# A two-helix minibinder against a DUF4375 protein

The target was a DUF4375 domain-containing protein from Cytophagales, or possibly one domain of it. Its binding site was mostly helical, mixing aromatic and aliphatic patches with acidic side chains and a few loops.

Target sequence: MSEDNKYDFSKIFDKILHRPIYSRLTNDLIKSTPDEDLTQLIIDNIEVNNKGKSDGDLYSVLTAGQKIIYSTYVLETQIFNGGFGGFYVNTQCALNQFLERDLIAIGAKSLADIVRSANEMSVLILADKAEPEQLYPLDIEFRKVIDVDSLDARRVTYIKGSKEQFISA

The binder had 76 residues and met the site with two helices.

Starting binder: MDDKIISKIIKYLIRILRYALRNLKRERKREKRKKKDDNEEEEKIRKKFIKYAIRQMIKMIIVIFIVMLLIRYYSR

Modelled complex:
Amino acid sequence: MSEDNKYDFSKIFDKILHRPIYSRLTNDLIKSTPDEDLTQLIIDNIEVNNKGKSDGDLYSVLTAGQKIIYSTYVLETQIFNGGFGGFYVNTQCALNQFLERDLIAIGAKSLADIVRSANEMSVLILADKAEPEQLYPLDIEFRKVIDVDSLDARRVTYIKGSKEQFISA
Amino acid sequence: MDDKIISKIIKYLIRILRYALRNLKRERKREKRKKKDDNEEEEKIRKKFIKYAIRQMIKMIIVIFIVMLLIRYYSR
Repeated sequence: MSEDNKYDFSKIFDKILHRPIYSRLTNDLIKSTPDEDLTQLIIDNIEVNNKGKSDGDLYSVLTAGQKIIYSTYVLETQIFNGGFGGFYVNTQCALNQFLERDLIAIGAKSLADIVRSANEMSVLILADKAEPEQLYPLDIEFRKVIDVDSLDARRVTYIKGSKEQFISA
Repeated sequence: MDDKIISKIIKYLIRILRYALRNLKRERKREKRKKKDDNEEEEKIRKKFIKYAIRQMIKMIIVIFIVMLLIRYYSR
């Protein structure tokens, strides 16, 4: 294994773990951040300023733009790992009522429809009228939509068009 | 192998790894908070979804591992 191997996973993990985290964002910082890092810049800023809060408490104190970025990012990360079920456990369903609106705000209408269906299914599951495994087709549909219509690209476009939502709060 | 294709695969892997690492951090934070709070509603939600969530997480870990092996194989 040579030092010239650019696919060194140890170094990839190190870059992810040791990225800079800013408690204050400026217009210049947002402008200078590459598109692929922009969402993470915003999420890290939200989280460093709201340590110790539940998702519901954290969400309640965010600006409209921060709400949109936070809820859609948490949803996406949870579905990639534990599906909608993981999302419900990790957020304790605290974000469910906001997701359809927040996804629509960045133009992700197909994802908003999937989330509405998943939230309706979650109510049936909690009432013992459906099985958790019935979420799986919705997990798959969500991932397929993102493969052809990047949710992160929509977040990046929103951030660049609404920088005032993310600066110095 | 075509550097364009490898670059796209690596960007996808980095995205997946970022999501996985963030979720692990959130799960640790949840575990600490749960020791202090025996919320009946919180436990009900967990009981209904946690086994499903774990199965999906295991599937994602296997996918990540396979992708990493493929990248390593094609980079030799």

All structures and effects on binding here were computed, not measured. Each variant was compared with the reference, the best design up to that point. Swaps always name binder residues.

## The surface around target E47 and Y73

L17Y/R22I/K48Q/Q56M gave what was predicted to be a poorer binder than the starting reference. Binder position 17 still touched target F13. Position 22 traded its salt bridge with target E47 for packing on Y73 and T77, while position 48 kept only a hydrogen bond where it had paired with the charge of target D128. Binder M56 lost the glutamine's packing on target G82 and Y136. The pose also shifted, and no single swap could be blamed.

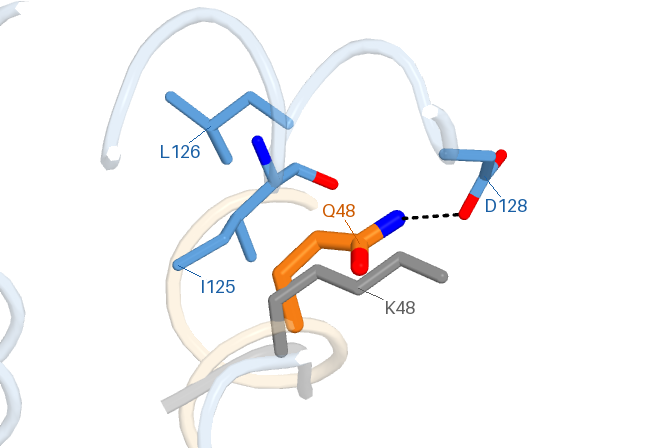
K48Q beside target I125, L126 and D128, with the old side chain gray, the new one orange and target residues blue. In every panel, a dashed line is a polar contact in that particular model; the text counts only contacts that most of the models share.

With R22F alone, predicted binding went up, and this variant became the reference. The arginine had formed a salt bridge with target E47, whereas the phenyl ring lay against I43, E47, Y73, V74 and T77. Binder K25 took over the salt bridge. The likely lesson was that this largely nonpolar patch suited a broad ring, with a neighbor supplying the charge.

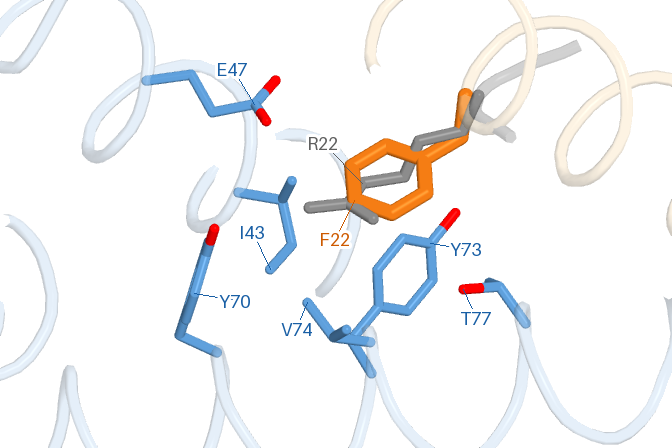
R22F among target I43, E47, Y70, Y73, V74 and T77.

## The edge at target Y7

S75N had no appreciable effect on predicted binding and was not kept. The serine, near the end of helix 2, made no steady contact in this reference, while the asparagine reached target Y7. Touching that loop residue apparently added little.

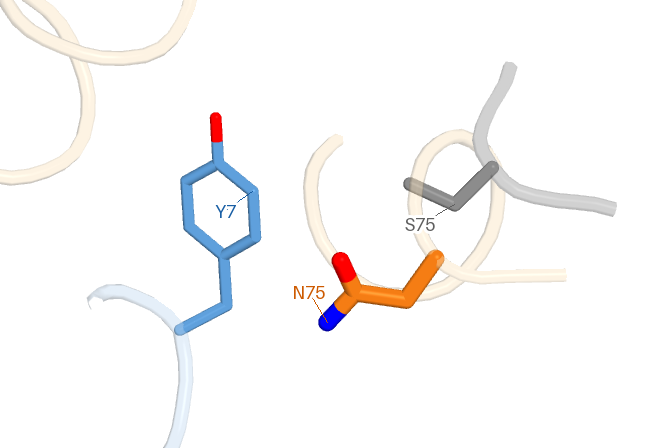
S75N beside target Y7, with the old binder laid onto the new pose.

With S7D in place, the reference was expected to be matched, so it stayed. Neither side chain at this early position in helix 1 held a steady contact with the target, which probably explained why the added charge mattered so little.

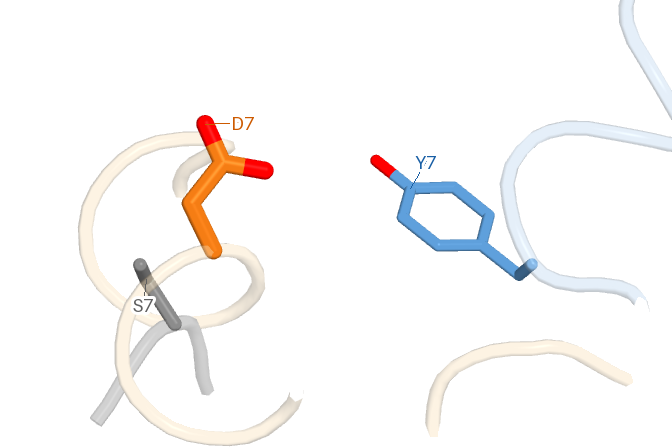
S7D near target Y7.

## The face of helix 2

The F49V variant's affinity was estimated to be lower than that of the reference. Binder F49 had nestled among target G85, Y88, V89, S122, I125, L126 and L135, while valine reached only G85, V89 and P132. A short, branched side chain presumably left much of this hydrophobic pocket empty, so the phenylalanine stayed.

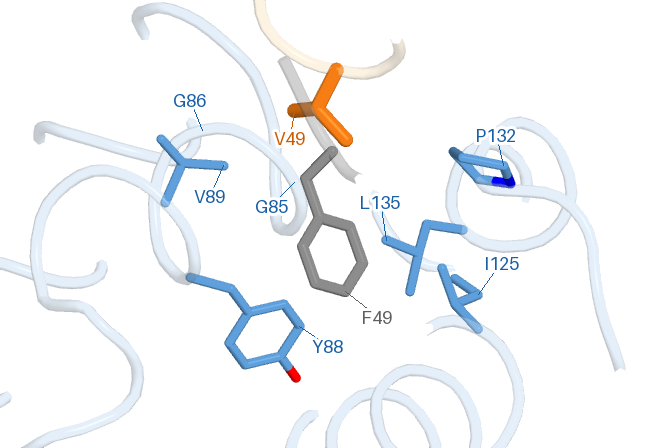
F49V among target G85, G86, Y88, V89, I125, P132 and L135.

Next to the reference, M60L was predicted to bind about equally well. Methionine and leucine both rested on target F80, suggesting that either medium-sized nonpolar side chain could cover that ring. The reference was unchanged.

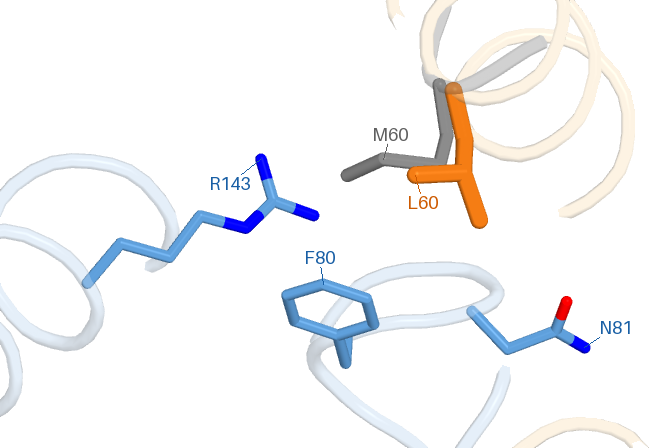
M60L near target F80, N81 and R143.

Y52W made a likely poorer binder in the predictions and was dropped. Binder Y52 had packed on target G85, P132, E133, L135 and Y136, with hydrogen bonds to D139 and the backbone of Y136. Tryptophan lost those bonds and the contacts with G85 and L135. This spot seemed to need tyrosine's shape and hydroxyl more than a larger ring.

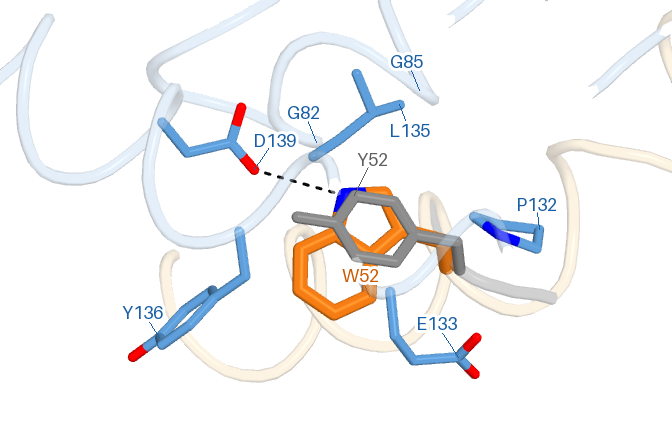
Y52W among target G82, G85, P132, E133, L135, Y136 and D139.

## Along helix 1

When Y19F was made, computed binding stayed put, as did the reference. The ring still lay on target Y73, E76, T77 and F80, but the hydrogen bond to E76 was gone. Here the hydroxyl looked dispensable, a reminder that hydrogen bonds differ in value.

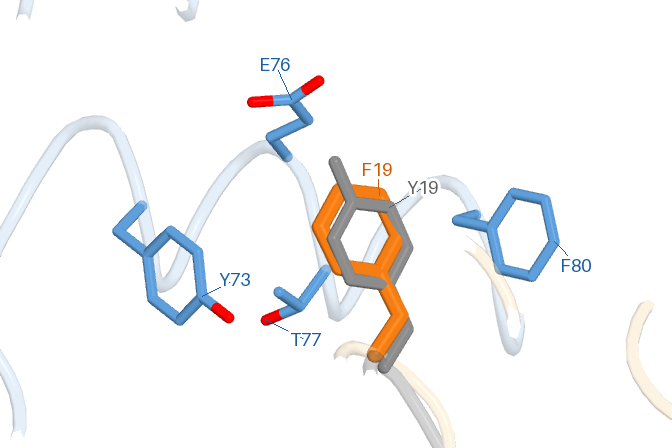
Y19F against target Y73, E76, T77 and F80.

R30M left predicted binding essentially unchanged and was not carried forward. Late in helix 1, the arginine had hydrogen-bonded to the backbone of target V89, and methionine leaned on N90 instead. Either the contacts were of similar worth or neither mattered much.

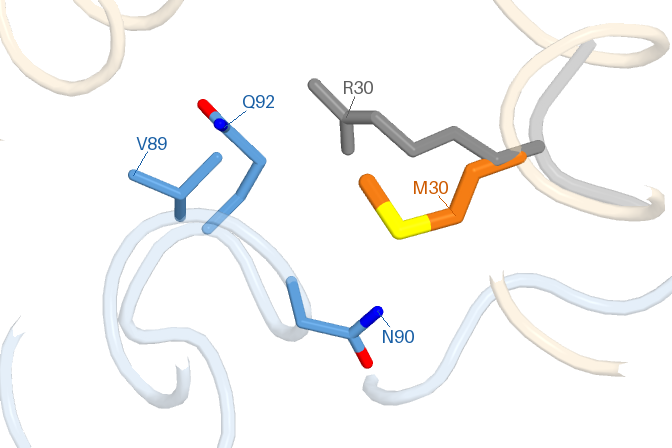
R30M near target V89, N90 and Q92.

With L21F, the reference was predicted to be outperformed, and the variant replaced it. Binder L21 had touched only target L17, but phenylalanine spanned F13, I16 and L17. The larger ring probably covered more of this greasy stretch of target helix, shielding it from water.

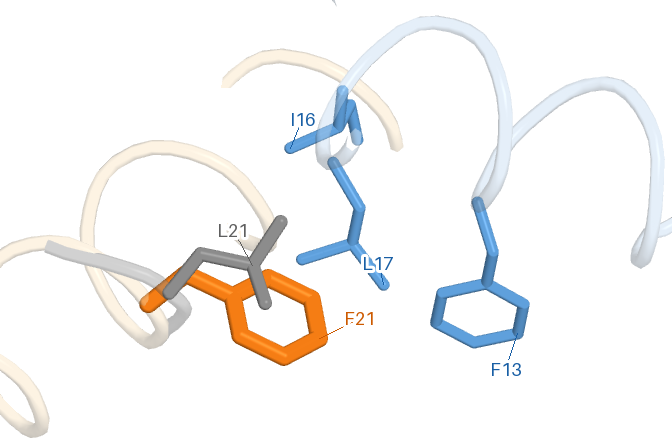
L21F against target F13, I16 and L17.

## The acidic residues of the site

The Y12A/K25R/E27K/K48R variant's affinity was estimated to fall below that of the reference, and it was set aside. Binder position 12 had no steady contact either way. Binder R48 kept the salt bridge to target D128 and added hydrogen bonds to the backbone of I125 and A130. However, binder K27 lost the glutamate's hydrogen bond to target N90, and binder R25, though still paired with E47, sat near the like charge of target R19. Those costs may have outweighed the gains, but none was isolated.

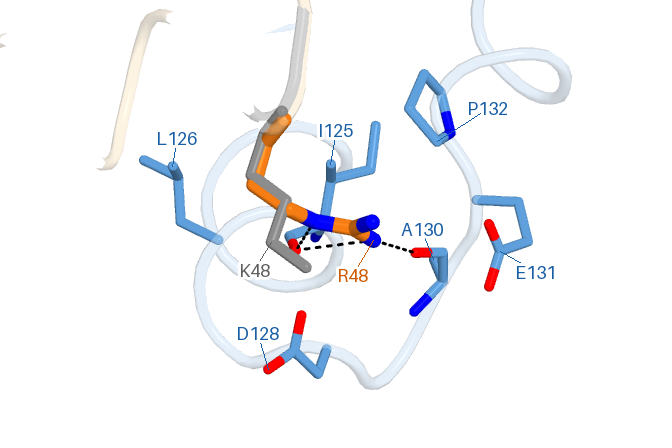
K48R near target I125, L126, D128, A130, E131 and P132.

Compared with the reference, R15K/F22Y/V67L/S75N was predicted to bind better, and all four swaps were carried forward. Binder K15 stayed on target F80 and gained a salt bridge with E76. Binder Y22 kept the phenylalanine's packing and added a hydrogen bond to target E47. Binder N75 hydrogen-bonded to the backbone of target Y7, while position 67 remained without a steady partner. Since S75N alone had been neutral earlier, the new links to the glutamates were plausible contributors, but the credit belonged to the set.

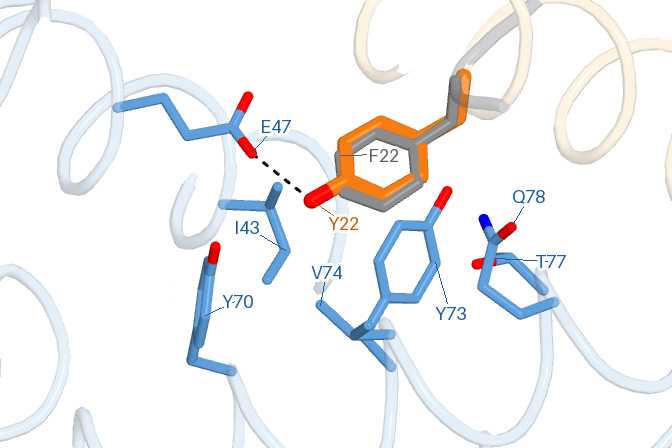
F22Y among target I43, E47, Y70, Y73, V74, T77 and Q78.

## Around target N81

A20E produced what was predicted to be a far poorer binder and was discarded. Both side chains only grazed target N81, so the local contacts did not explain the drop. Elsewhere, binder K15 left target F80, binder R18 lost its salt bridge with D37, and binder N23 left N81. A larger, negative side chain may have unsettled helix 1 against this acidic surface.

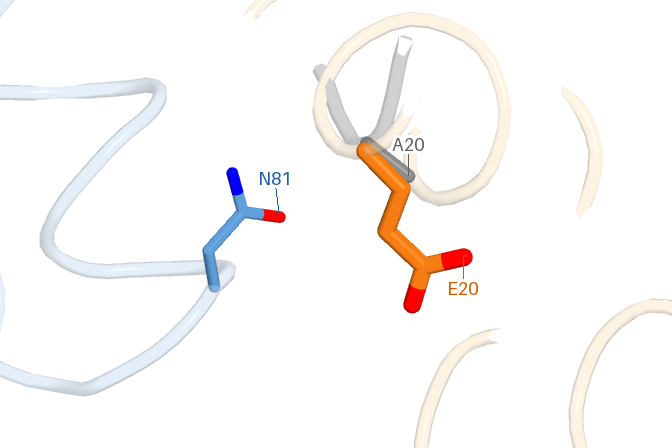
A20E beside target N81.

With Y19L, predicted binding held level, and the reference stood. Leucine still packed on target Y73, E76, T77 and F80 and kept the backbone hydrogen bond to N81, losing the bond to E76. Together with Y19F, this suggested that nonpolar bulk was enough here, aromatic or not.

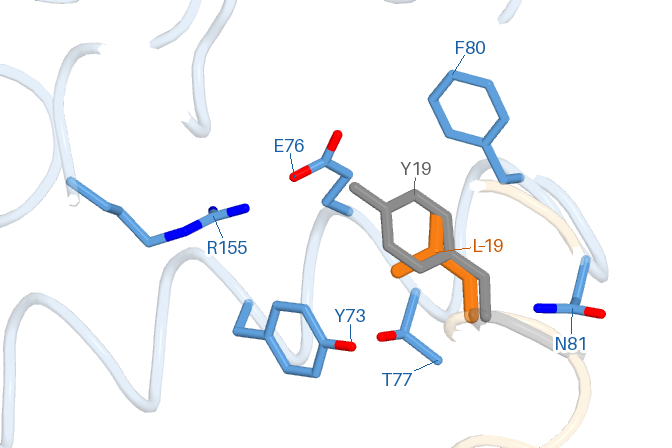
Y19L near target Y73, E76, T77, F80, N81 and R155.

I10V/A20D/Y22S/E42D greatly weakened predicted binding and was not kept. Binder V10 still touched target Y7 and also reached F9, and binder D42 stayed on target Q92. Binder S22 gave up the ring's broad packing for a hydrogen bond to target Y73. Binder D20 hydrogen-bonded to target N81, but again put an acid at that position, and neighboring binder Y19 lost contact with target Y73 and E76. The missing ring and added charge were both reasonable suspects, though their effects could not be separated.

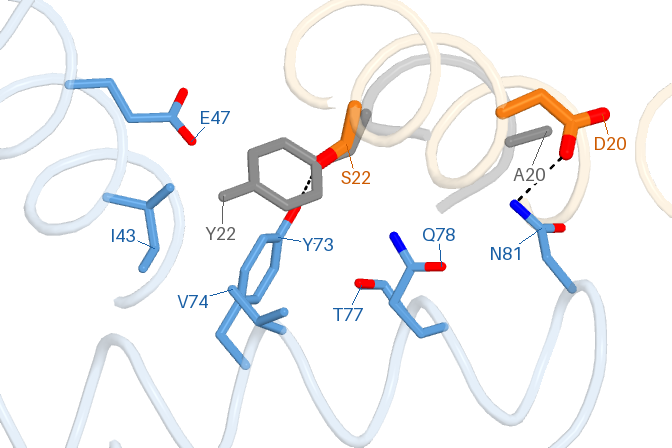
Y22S and A20D near target I43, E47, Y73, V74, T77, Q78 and N81.

## What this target wants from a binder

The best design carried R15K/L21F/R22Y/V67L/S75N. It had a confidently modelled interface and was predicted to bind far better than the start.

Final binder: MDDKIISKIIKYLIKILRYAFYNLKRERKREKRKKKDDNEEEEKIRKKFIKYAIRQMIKMIIVIFILMLLIRYYNR

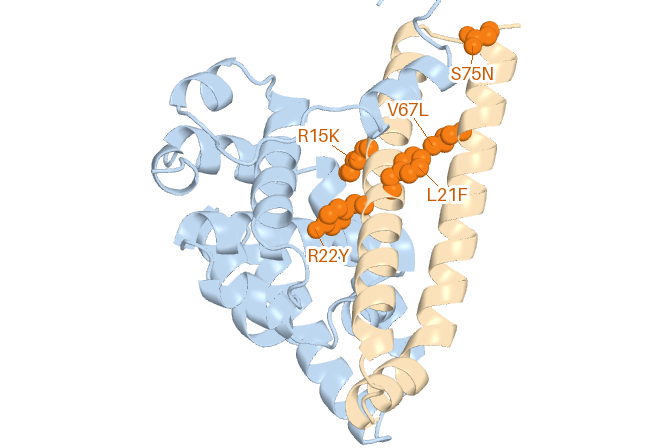
The whole final complex, with the target pale blue, the binder pale orange and side chains that differ from the start as orange spheres.

The predictions favored aromatic rings at four binder positions. On helix 1, these were F21 over target F13, I16 and L17, and phenylalanine or tyrosine at 22 over target I43, Y73, V74 and T77. On helix 2, they were F49 in the pocket lined by target Y88, I125 and L135, and Y52 with its hydrogen bonds to target Y136 and D139.

Binder positions 19 and 60 accepted leucine in place of their original side chains, and positions 7, 30 and 75 tolerated the single swaps tried. The favored design also paired binder K15, R18, K25, R26, K48 and R55 with target E76, D37, E47, D55, D128 and E133, respectively, though the worth of each pair was not isolated.

The predictions argued against shrinking binder F49, replacing Y52 with tryptophan, or putting glutamate in place of A20. Aspartate at 20 and serine at 22 also looked best avoided, although they were only tried together and alongside other swaps.